Mutations in a nanobody designed against arsenate reductase

The target is arsenate reductase (glutaredoxin) from Bacteria candidate phyla.

Target sequence: MNTEFTLWHNPRCTKSRETLQILKDNNKNPIIREYLKDKPSESEIFNILELLKIDTNNKNEVLTIVRQKEKFWNSENIILSELSAKEIIEKLGEFPKGIQRPICIKNNTIAVIGRPPENILPLL

Starting nanobody, numbered sequentially along the chain as the target is: QVQLQESGGGLVQAGGSLRLSCAASGNFSRRYNVGWYRQAPGKEREFVAAILNEDLLEYADSVKGRFTISRDNAKNTVYLQMNSLKPEDTAVYYCASLNYPYWGQGTQVTVSS

A model of the two together, with the target as the first chain:
Amino acid sequence: MNTEFTLWHNPRCTKSRETLQILKDNNKNPIIREYLKDKPSESEIFNILELLKIDTNNKNEVLTIVRQKEKFWNSENIILSELSAKEIIEKLGEFPKGIQRPICIKNNTIAVIGRPPENILPLL
Amino acid sequence: QVQLQESGGGLVQAGGSLRLSCAASGNFSRRYNVGWYRQAPGKEREFVAAILNEDLLEYADSVKGRFTISRDNAKNTVYLQMNSLKPEDTAVYYCASLNYPYWGQGTQVTVSS
């Protein structure tokens, strides 16, 4: 299947809904990836990081797509500062609500985080 | 931590030129995607120009032919060359990483009649 856009989407997130609306307003019909409903594999997360141009061996870069202020990190006794980059990626697979959203993917060659949603405009 | 720093704003007469710079600190990938946005008072922030991947350039229609985005990989810096400036170009200009949620304080560009 030749897919122009995929959106990693959380319907409960305003920024995610606004990003989807920008795509629809520009006559794009993205595949909706509900990553909280169907957990991404570690391989899928690795691919997203590469599309975002994140060095997966660089903890500070990996942390840029982590929702670090989520309360569940503490309740799960996960201390992000003590984890390696690889361990953080593993935790994102285990706890996908820790992944920043939305992520807009064009042609599986480039990804942009829609925060603010207007960040996706260059992809159109 | 990676940070983006805008510079090069100022006051310029209509028809004039300015070059904005966006410098990245740290060991950030030299091929990261950078976008320029602007916001005039009381208006929503709008897209201006972007350099995607190595060399894909995108421009808003309102600036095509007048603005040029470029990258100097040796300096880890992205430039926005703004020619034929108009009063309507008056705004705070922001650079942003399109791969990371970084948004600077911006640099003011004021174009007088």
């Amino acid at each position: 299947m030749n897919t122009e856009f995929t959106l990693w989407h959380n319907p409960r997130c305003t920024k995610s809904r606004e990003t989807l609306q920008i795509l629809k307003d520009n006559n794009k019909n993205p595949i909706i990836r509900e990553y909280l409903k169907d957990k991404p594999s570690e391989s899928e997360i690795f691919n997203i990081l590469e599309l975002l141009k994140i060095d997966t061996n660089n903890k500070n870069e990996v942390l840029t797509i982590v929702r670090q202020k989520e309360k569940f990190w503490n309740s799960e006794n996960i201390i992000l500062s003590e984890l390696s980059a690889k361990e953080i990626i593993e935790k994102l697979g285990e706890f996908p609500k820790g992944i920043q959203r939305p992520i807009c993917i064009k042609n599986n060659t480039i990804a942009v985080i829609g925060r603010p949603p207007e960040n996706i405009l260059p992809l159109l | 931590q990676v940070q983006l720093q805008e510079s090069g704003g100022g006051l310029v007469q209509a028809g004039g030129s300015l070059r904005l710079s966006c410098a990245a600190s740290g060991n950030f990938s030299r091929r990261y995607n950078v976008g320029w946005y602007r916001q005039a008072p009381g208006k929503e922030r709008e897209f201006v120009a972007a350099i995607l991947n190595e060399d894909l350039l995108e421009y808003a229609d309102s600036v095509k032919g007048r603005f040029t985005i470029s990258r100097d990989n040796a300096k880890n810096t992205v430039y926005l060359q703004m020619n034929s400036l108009k009063p309507e170009d008056t705004a705070v200009y922001y650079c942003a990483s399109l791969n990371y949620p970084y948004w600077g304080q911006g640099t003011q560009v004021t174009v007088s009649s």

All structures and effects on binding described here are computed, not measured, and may be mistaken.

The first candidate carries N99D in the nanobody's CDR3, where the asparagine rests against target L52 and hydrogen-bonds to its backbone. The predicted effect is strongly negative, and the starting design remains the parent sequence. No reliable binding mode emerges. Aspartate has nearly the shape of asparagine but cannot donate a side-chain hydrogen bond, and its charge is probably unwelcome beside a leucine and backbone carbonyls.

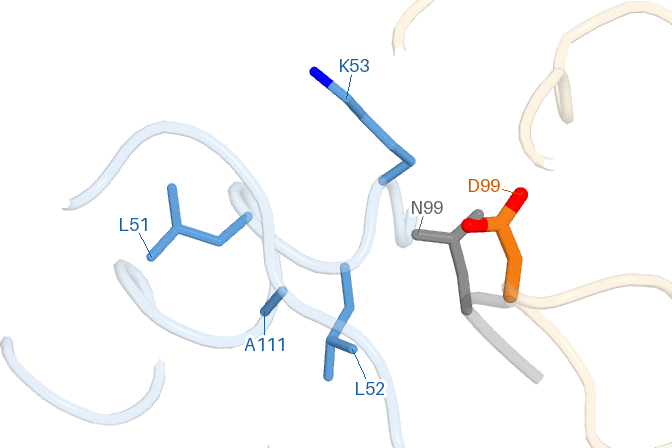
N99D beside target L51, L52, K53 and A111, with the old side chain in gray, the new one in orange and target residues in blue. In every panel, a dashed line is a polar contact in that particular model; the discussion ignores those that don't recur across predictions.

N53L alters a CDR2 asparagine that only grazes target K53, T109 and I110. This candidate scores far below the parent and is set aside. The model cannot place it with confidence. Such light contacts explain little, though leucine may be a poor match for the polar lysine and threonine nearby.

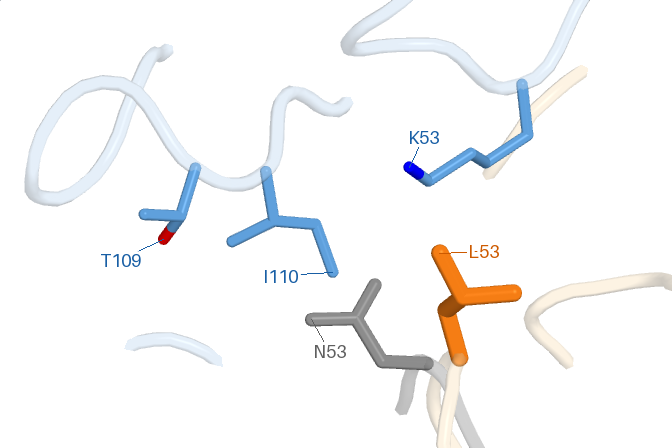
N53L with target K53, T109 and I110.

In CDR3, L98Y replaces a leucine that lies against target V112 and N119 and forms a main-chain hydrogen bond with target I113. Predicted affinity is much lower, so the leucine stays. The complex is left without a dependable structure, perhaps because a long, rigid ring cannot fit where the two backbones approach so closely.

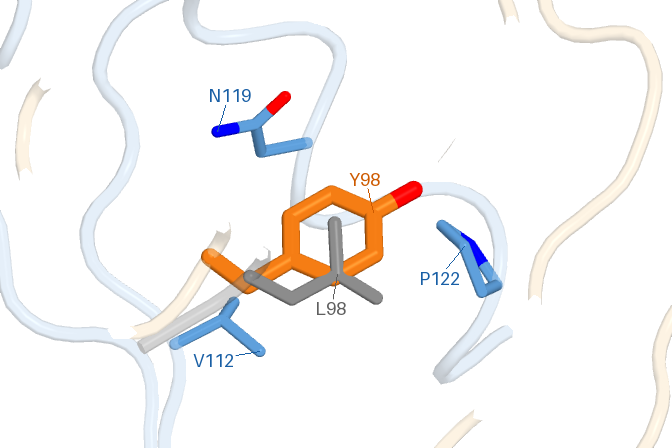
L98Y with target V112, N119 and P122.

N53G removes the CDR2 side chain that brushes target K53, T109 and I110. The mutation is predicted to impair binding and is not kept. Its placement on the target is again uncertain. Since both leucine and glycine fall short, asparagine may supply a useful polar group or help maintain the shape of the loop.

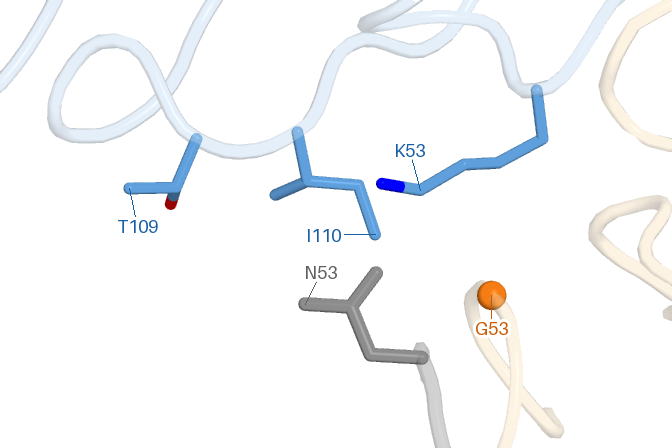
N53G with target K53, T109 and I110.

The next candidate combines F28R in CDR1 with N99Y in CDR3. The phenylalanine makes marginal contact with target E61, while the asparagine holds target L52 through packing and a hydrogen bond. By the model, this candidate is far less likely to bind, and neither mutation is retained. It has no well-defined position on the target. Tyrosine could crowd the space near the target backbone, but its effect cannot be separated from that of the arginine.

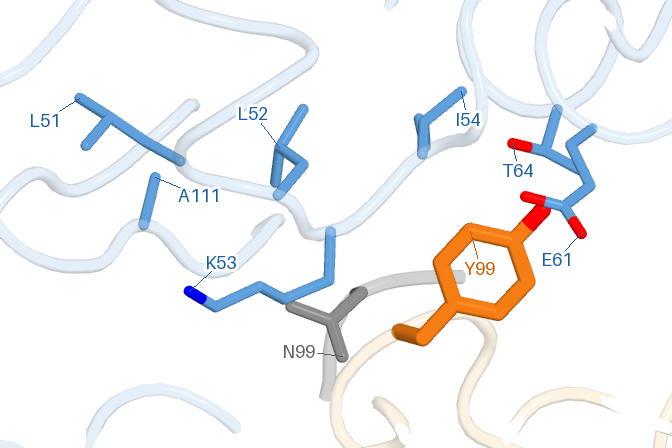
N99Y with target L51, L52, K53, I54, E61, T64 and A111.

N33D introduces a negative charge into CDR1, at an asparagine lying just within reach of target K53, I110 and A111. The predicted effect is positive, and this candidate becomes the parent sequence. D33 settles against target K53 and I110 and forms a salt bridge with the lysine, the likely source of the gain. The nanobody also repositions: its N99 makes a main-chain hydrogen bond with target I113, and its P101 meets target N119. In exchange, framework residues Y37 and F47 lose their contacts with target E118 and L121, respectively, and A50 in CDR2 leaves target P122.

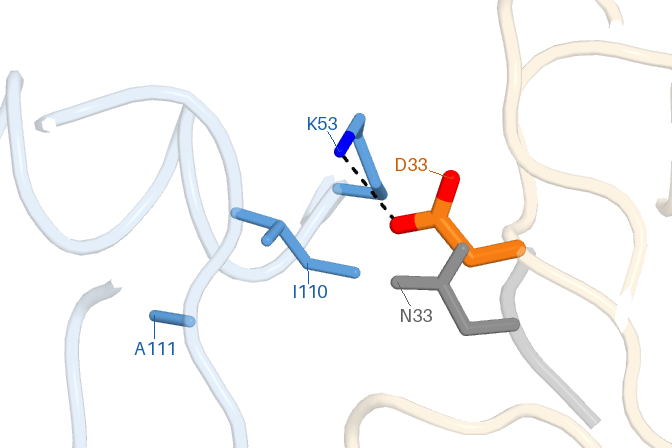
N33D with target K53, I110 and A111.

L52Y puts an aromatic ring in place of the CDR2 leucine that sits against target I110. Binding is predicted to be severely impaired, and the parent is unchanged. The model finds no convincing arrangement for the pair. The surface at I110 may accept an aliphatic chain more readily than a broad ring tipped with a hydroxyl.

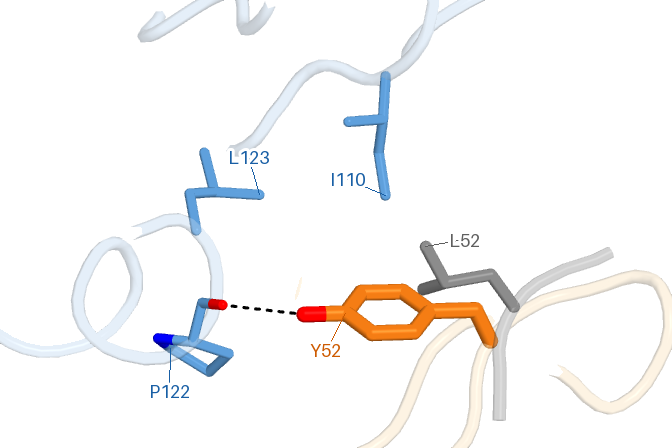
Nanobody mutation L52Y with target I110, P122 and L123.

Y32V in CDR1 is paired with Y100F in CDR3. Y32 skims target K53 and E61, and Y100 leans on target I54 and T64. The pair scores below the parent and is dropped. F100 preserves the tyrosine's contacts, while V32 remains faintly in touch with K53 alone. Nanobody A50 and W103 reach target P122 and P116, respectively, but P101 separates from target N119. These modest changes do not reveal which mutation is responsible.

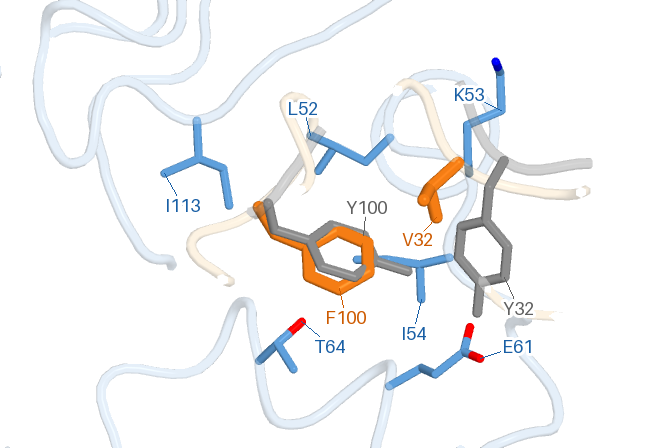
Y100F and Y32V with target L52, K53, I54, E61, T64 and I113.

Another pair, Y32W and L52M, changes the CDR1 tyrosine at the fringe of target K53 and E61 and the CDR2 leucine against target I110. Predicted affinity is higher, and both mutations enter the parent sequence. W32 has only a glancing contact with K53, and M52 takes over the packing against I110. A flexible methionine might fit this surface better than leucine or tyrosine, but the contacts show no clear advantage, and this candidate alone cannot assign the credit.

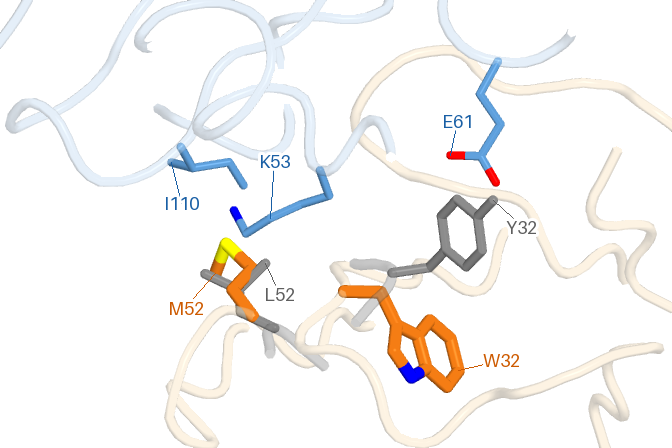
L52M and Y32W with target K53, E61 and I110.

R31K and P101V are then made together. The CDR1 arginine lies along target K53, and the CDR3 proline rests on target N119. The predicted effect is markedly negative, so both are discarded. K31 scarcely reaches K53, and V101 contacts target T64 as the nanobody moves. N99 gains hydrogen bonds to the backbone of target L52 and K53, but loses its bond to A111 and its packing with L52. D33 also ceases to pack against K53. Either mutation could drive this rearrangement.

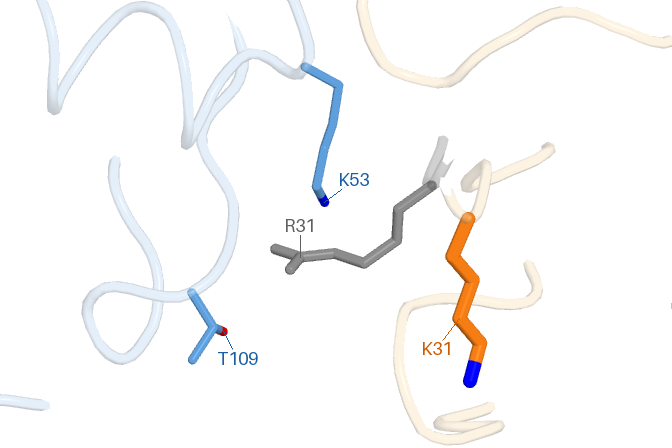
R31K with target K53 and T109.

Y100K exchanges the CDR3 tyrosine, in contact with target I54, for lysine. The model rates this candidate less likely to bind, and the tyrosine is kept. K100 still touches I54 and adds a hydrogen bond to the backbone of target K53. Nanobody F28 and M52 gain contacts with target E61 and P122, respectively, while P101 loses target N119. The new contacts apparently do not compensate for losing the ring or bringing another positive charge near K53.

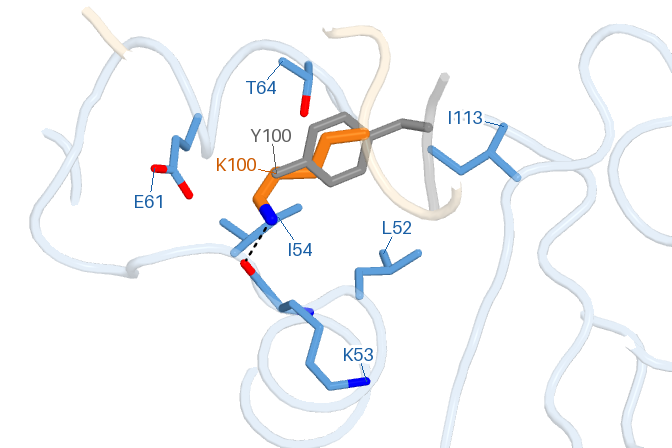
Y100K with target L52, K53, I54, E61, T64 and I113.

D33I substitutes a hydrophobic residue for the CDR1 aspartate that contacts target I110 and forms the salt bridge with target K53. It scores well below the parent, which stands. Isoleucine maintains the contact with I110 but lets go of the lysine. The nanobody shifts, its N53 losing a hydrogen bond to K53 and its L98 replacing P101 at target N119. Packing against I110 therefore seems insufficient without the charge pair.

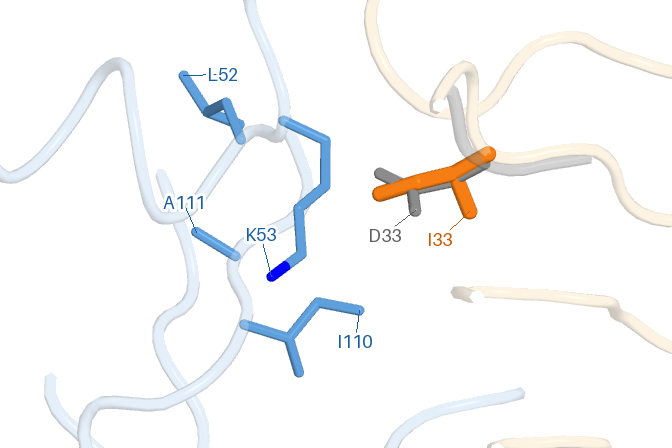
D33I with target L52, K53, I110 and A111, the old binder superposed on the new pose.

W32Y restores the original CDR1 tyrosine in place of a tryptophan that only just meets target K53. This is predicted to improve binding, and the candidate becomes the parent sequence. Y32 touches the lysine just as lightly, while nanobody Y100 moves from target I54 to I113, so any benefit may be indirect. The new parent differs from the N33D candidate only by L52M and lies two favorable steps beyond it. The earlier paired gain can thus be attributed to methionine.

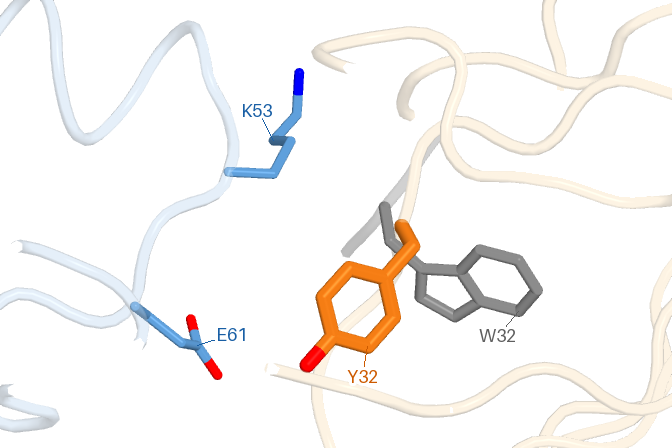
W32Y with target K53 and E61.

P101Y replaces the CDR3 proline that rests on target N119. Predicted affinity falls sharply, and the proline is retained. Y101 lies against target R115 instead, while nanobody Y100 regains target I54 and N53 loses target T109. Proline restricts the backbone, and that restraint may position CDR3 in a way tyrosine cannot.

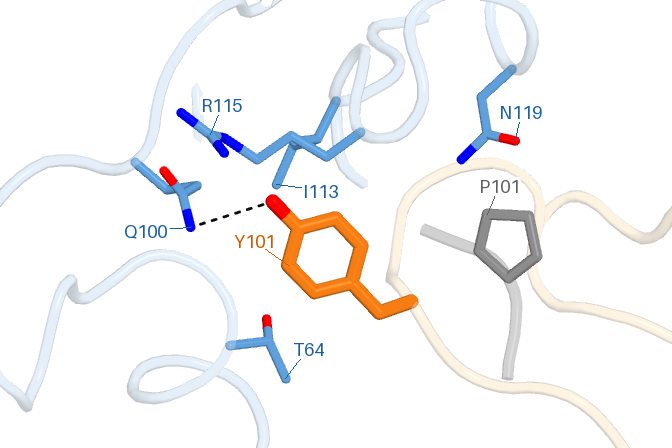
P101Y with target T64, Q100, I113, R115 and N119.

D33F places phenylalanine at the CDR1 position where aspartate touches target I110 and pairs with target K53. By the model, binding becomes much less likely, and D33 stays. No trustworthy complex is obtained. Like isoleucine, phenylalanine cannot offset the lysine's charge, and its bulk may add a steric penalty.

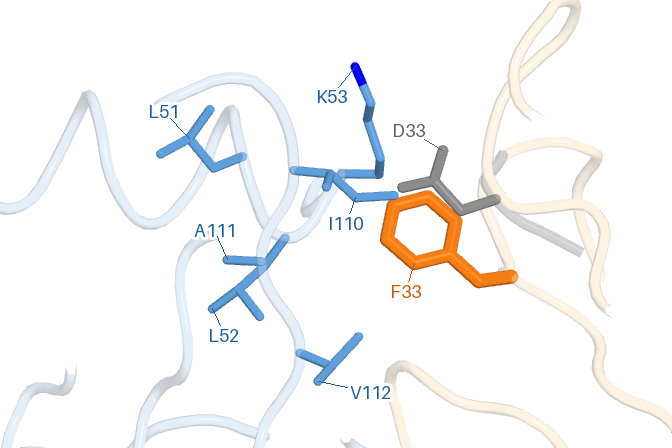
D33F with target L51, L52, K53, I110, A111 and V112.

N99H and Y100L alter adjacent CDR3 residues. N99 contacts target L52, hydrogen-bonds to the backbone of A111 and pairs its main chain with that of I113, against which Y100 also packs. The predicted effect is negative, and the parent is kept. H99 bonds to the backbones of target L52 and A111 and touches L52, K53 and I110, but the main-chain bond to I113 disappears. L100 turns to target E61. Nanobody F47 and M52 gain contacts, while N53 and P101 lose theirs with target T109 and N119, respectively. Release of I113 is a plausible cause, though neither mutation can be singled out.

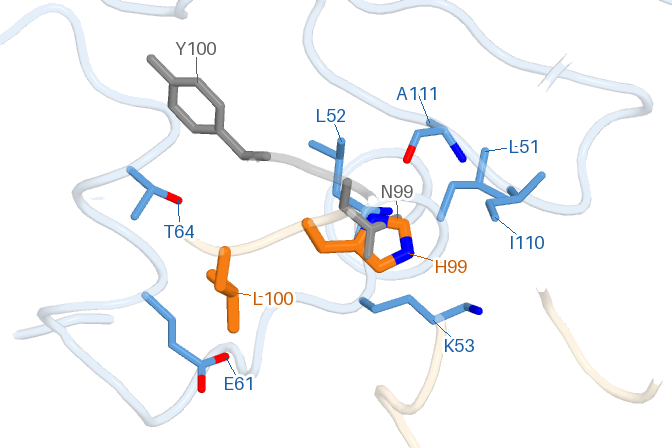
N99H and Y100L with target L51, L52, K53, E61, T64, I110 and A111.

P101V is now made alone, again at the CDR3 proline facing target N119. The candidate scores far below the parent and is not adopted. As before, valine meets target T64, the nanobody moves, and N99 loses its packing with target L52 and its bond to A111. A new salt bridge between nanobody R31 and target D55 does not make up the difference. P101V could therefore account for the earlier loss alongside R31K, and with P101Y it suggests that proline helps hold the loop in register.

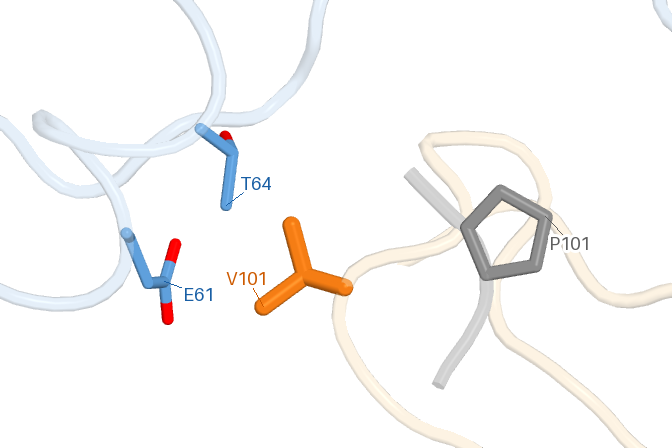
P101V with target E61 and T64, the old binder superposed on the new pose.

R30Q neutralizes a CDR1 arginine that lies against target D55, hydrogen-bonds to the backbone of target K53 and forms a salt bridge with target E61. Predicted affinity is essentially unchanged, and the parent keeps R30. Q30 makes no lasting contact, but neighboring R31 takes over both the hydrogen bond and the salt bridge, which probably explains the tolerance.

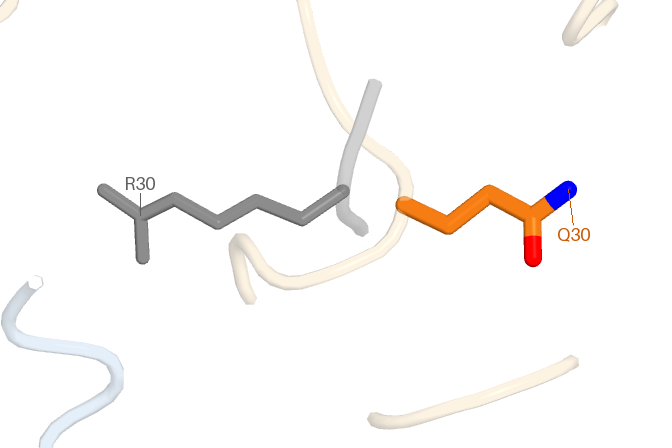
R30Q, with the old binder superposed on the new pose and no target residue near enough to be drawn.

The best design overall carries N33D and L52M. It scores far above the starting nanobody, and its interface is modelled with confidence.

Final sequence: QVQLQESGGGLVQAGGSLRLSCAASGNFSRRYDVGWYRQAPGKEREFVAAIMNEDLLEYADSVKGRFTISRDNAKNTVYLQMNSLKPEDTAVYYCASLNYPYWGQGTQVTVSS

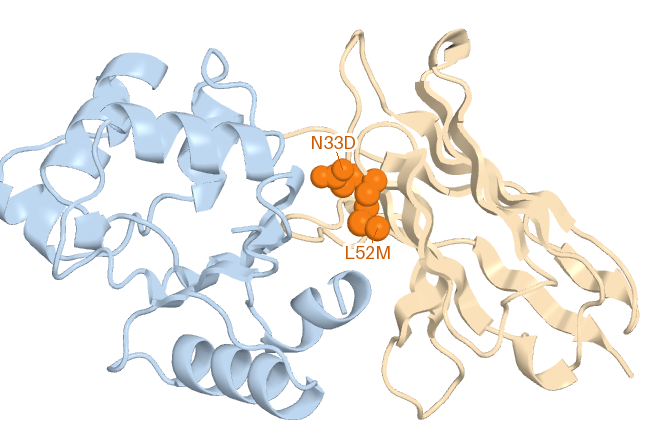
The whole final complex, with the target in pale blue, the nanobody in pale orange and side chains that differ from the start as orange spheres.

The predictions favor a binder that engages both target K53 and the strand running from T109 to I113. At the lysine, they favor aspartate at nanobody position 33 and asparagine at 53, which hydrogen-bonds to it. Target I110 is best served by methionine at 52, with leucine workable and tyrosine poor. An arginine in CDR1 reaches target E61, apparently from either position 30 or 31.

In CDR3, the model prefers leucine at 98, which joins framework F47 against target P122, and a neutral asparagine at 99, which bonds to the target backbone at A111 and I113. It also prefers tyrosine at 100 against target I113 and proline at 101 against target N119. The changes it disfavors are hydrophobic residues at 33, leucine or glycine at 53, tyrosine at 98, aspartate at 99, lysine at 100, and valine or tyrosine at 101. New contacts are generally not predicted to help when they come at the expense of those at K53, the strand or N119.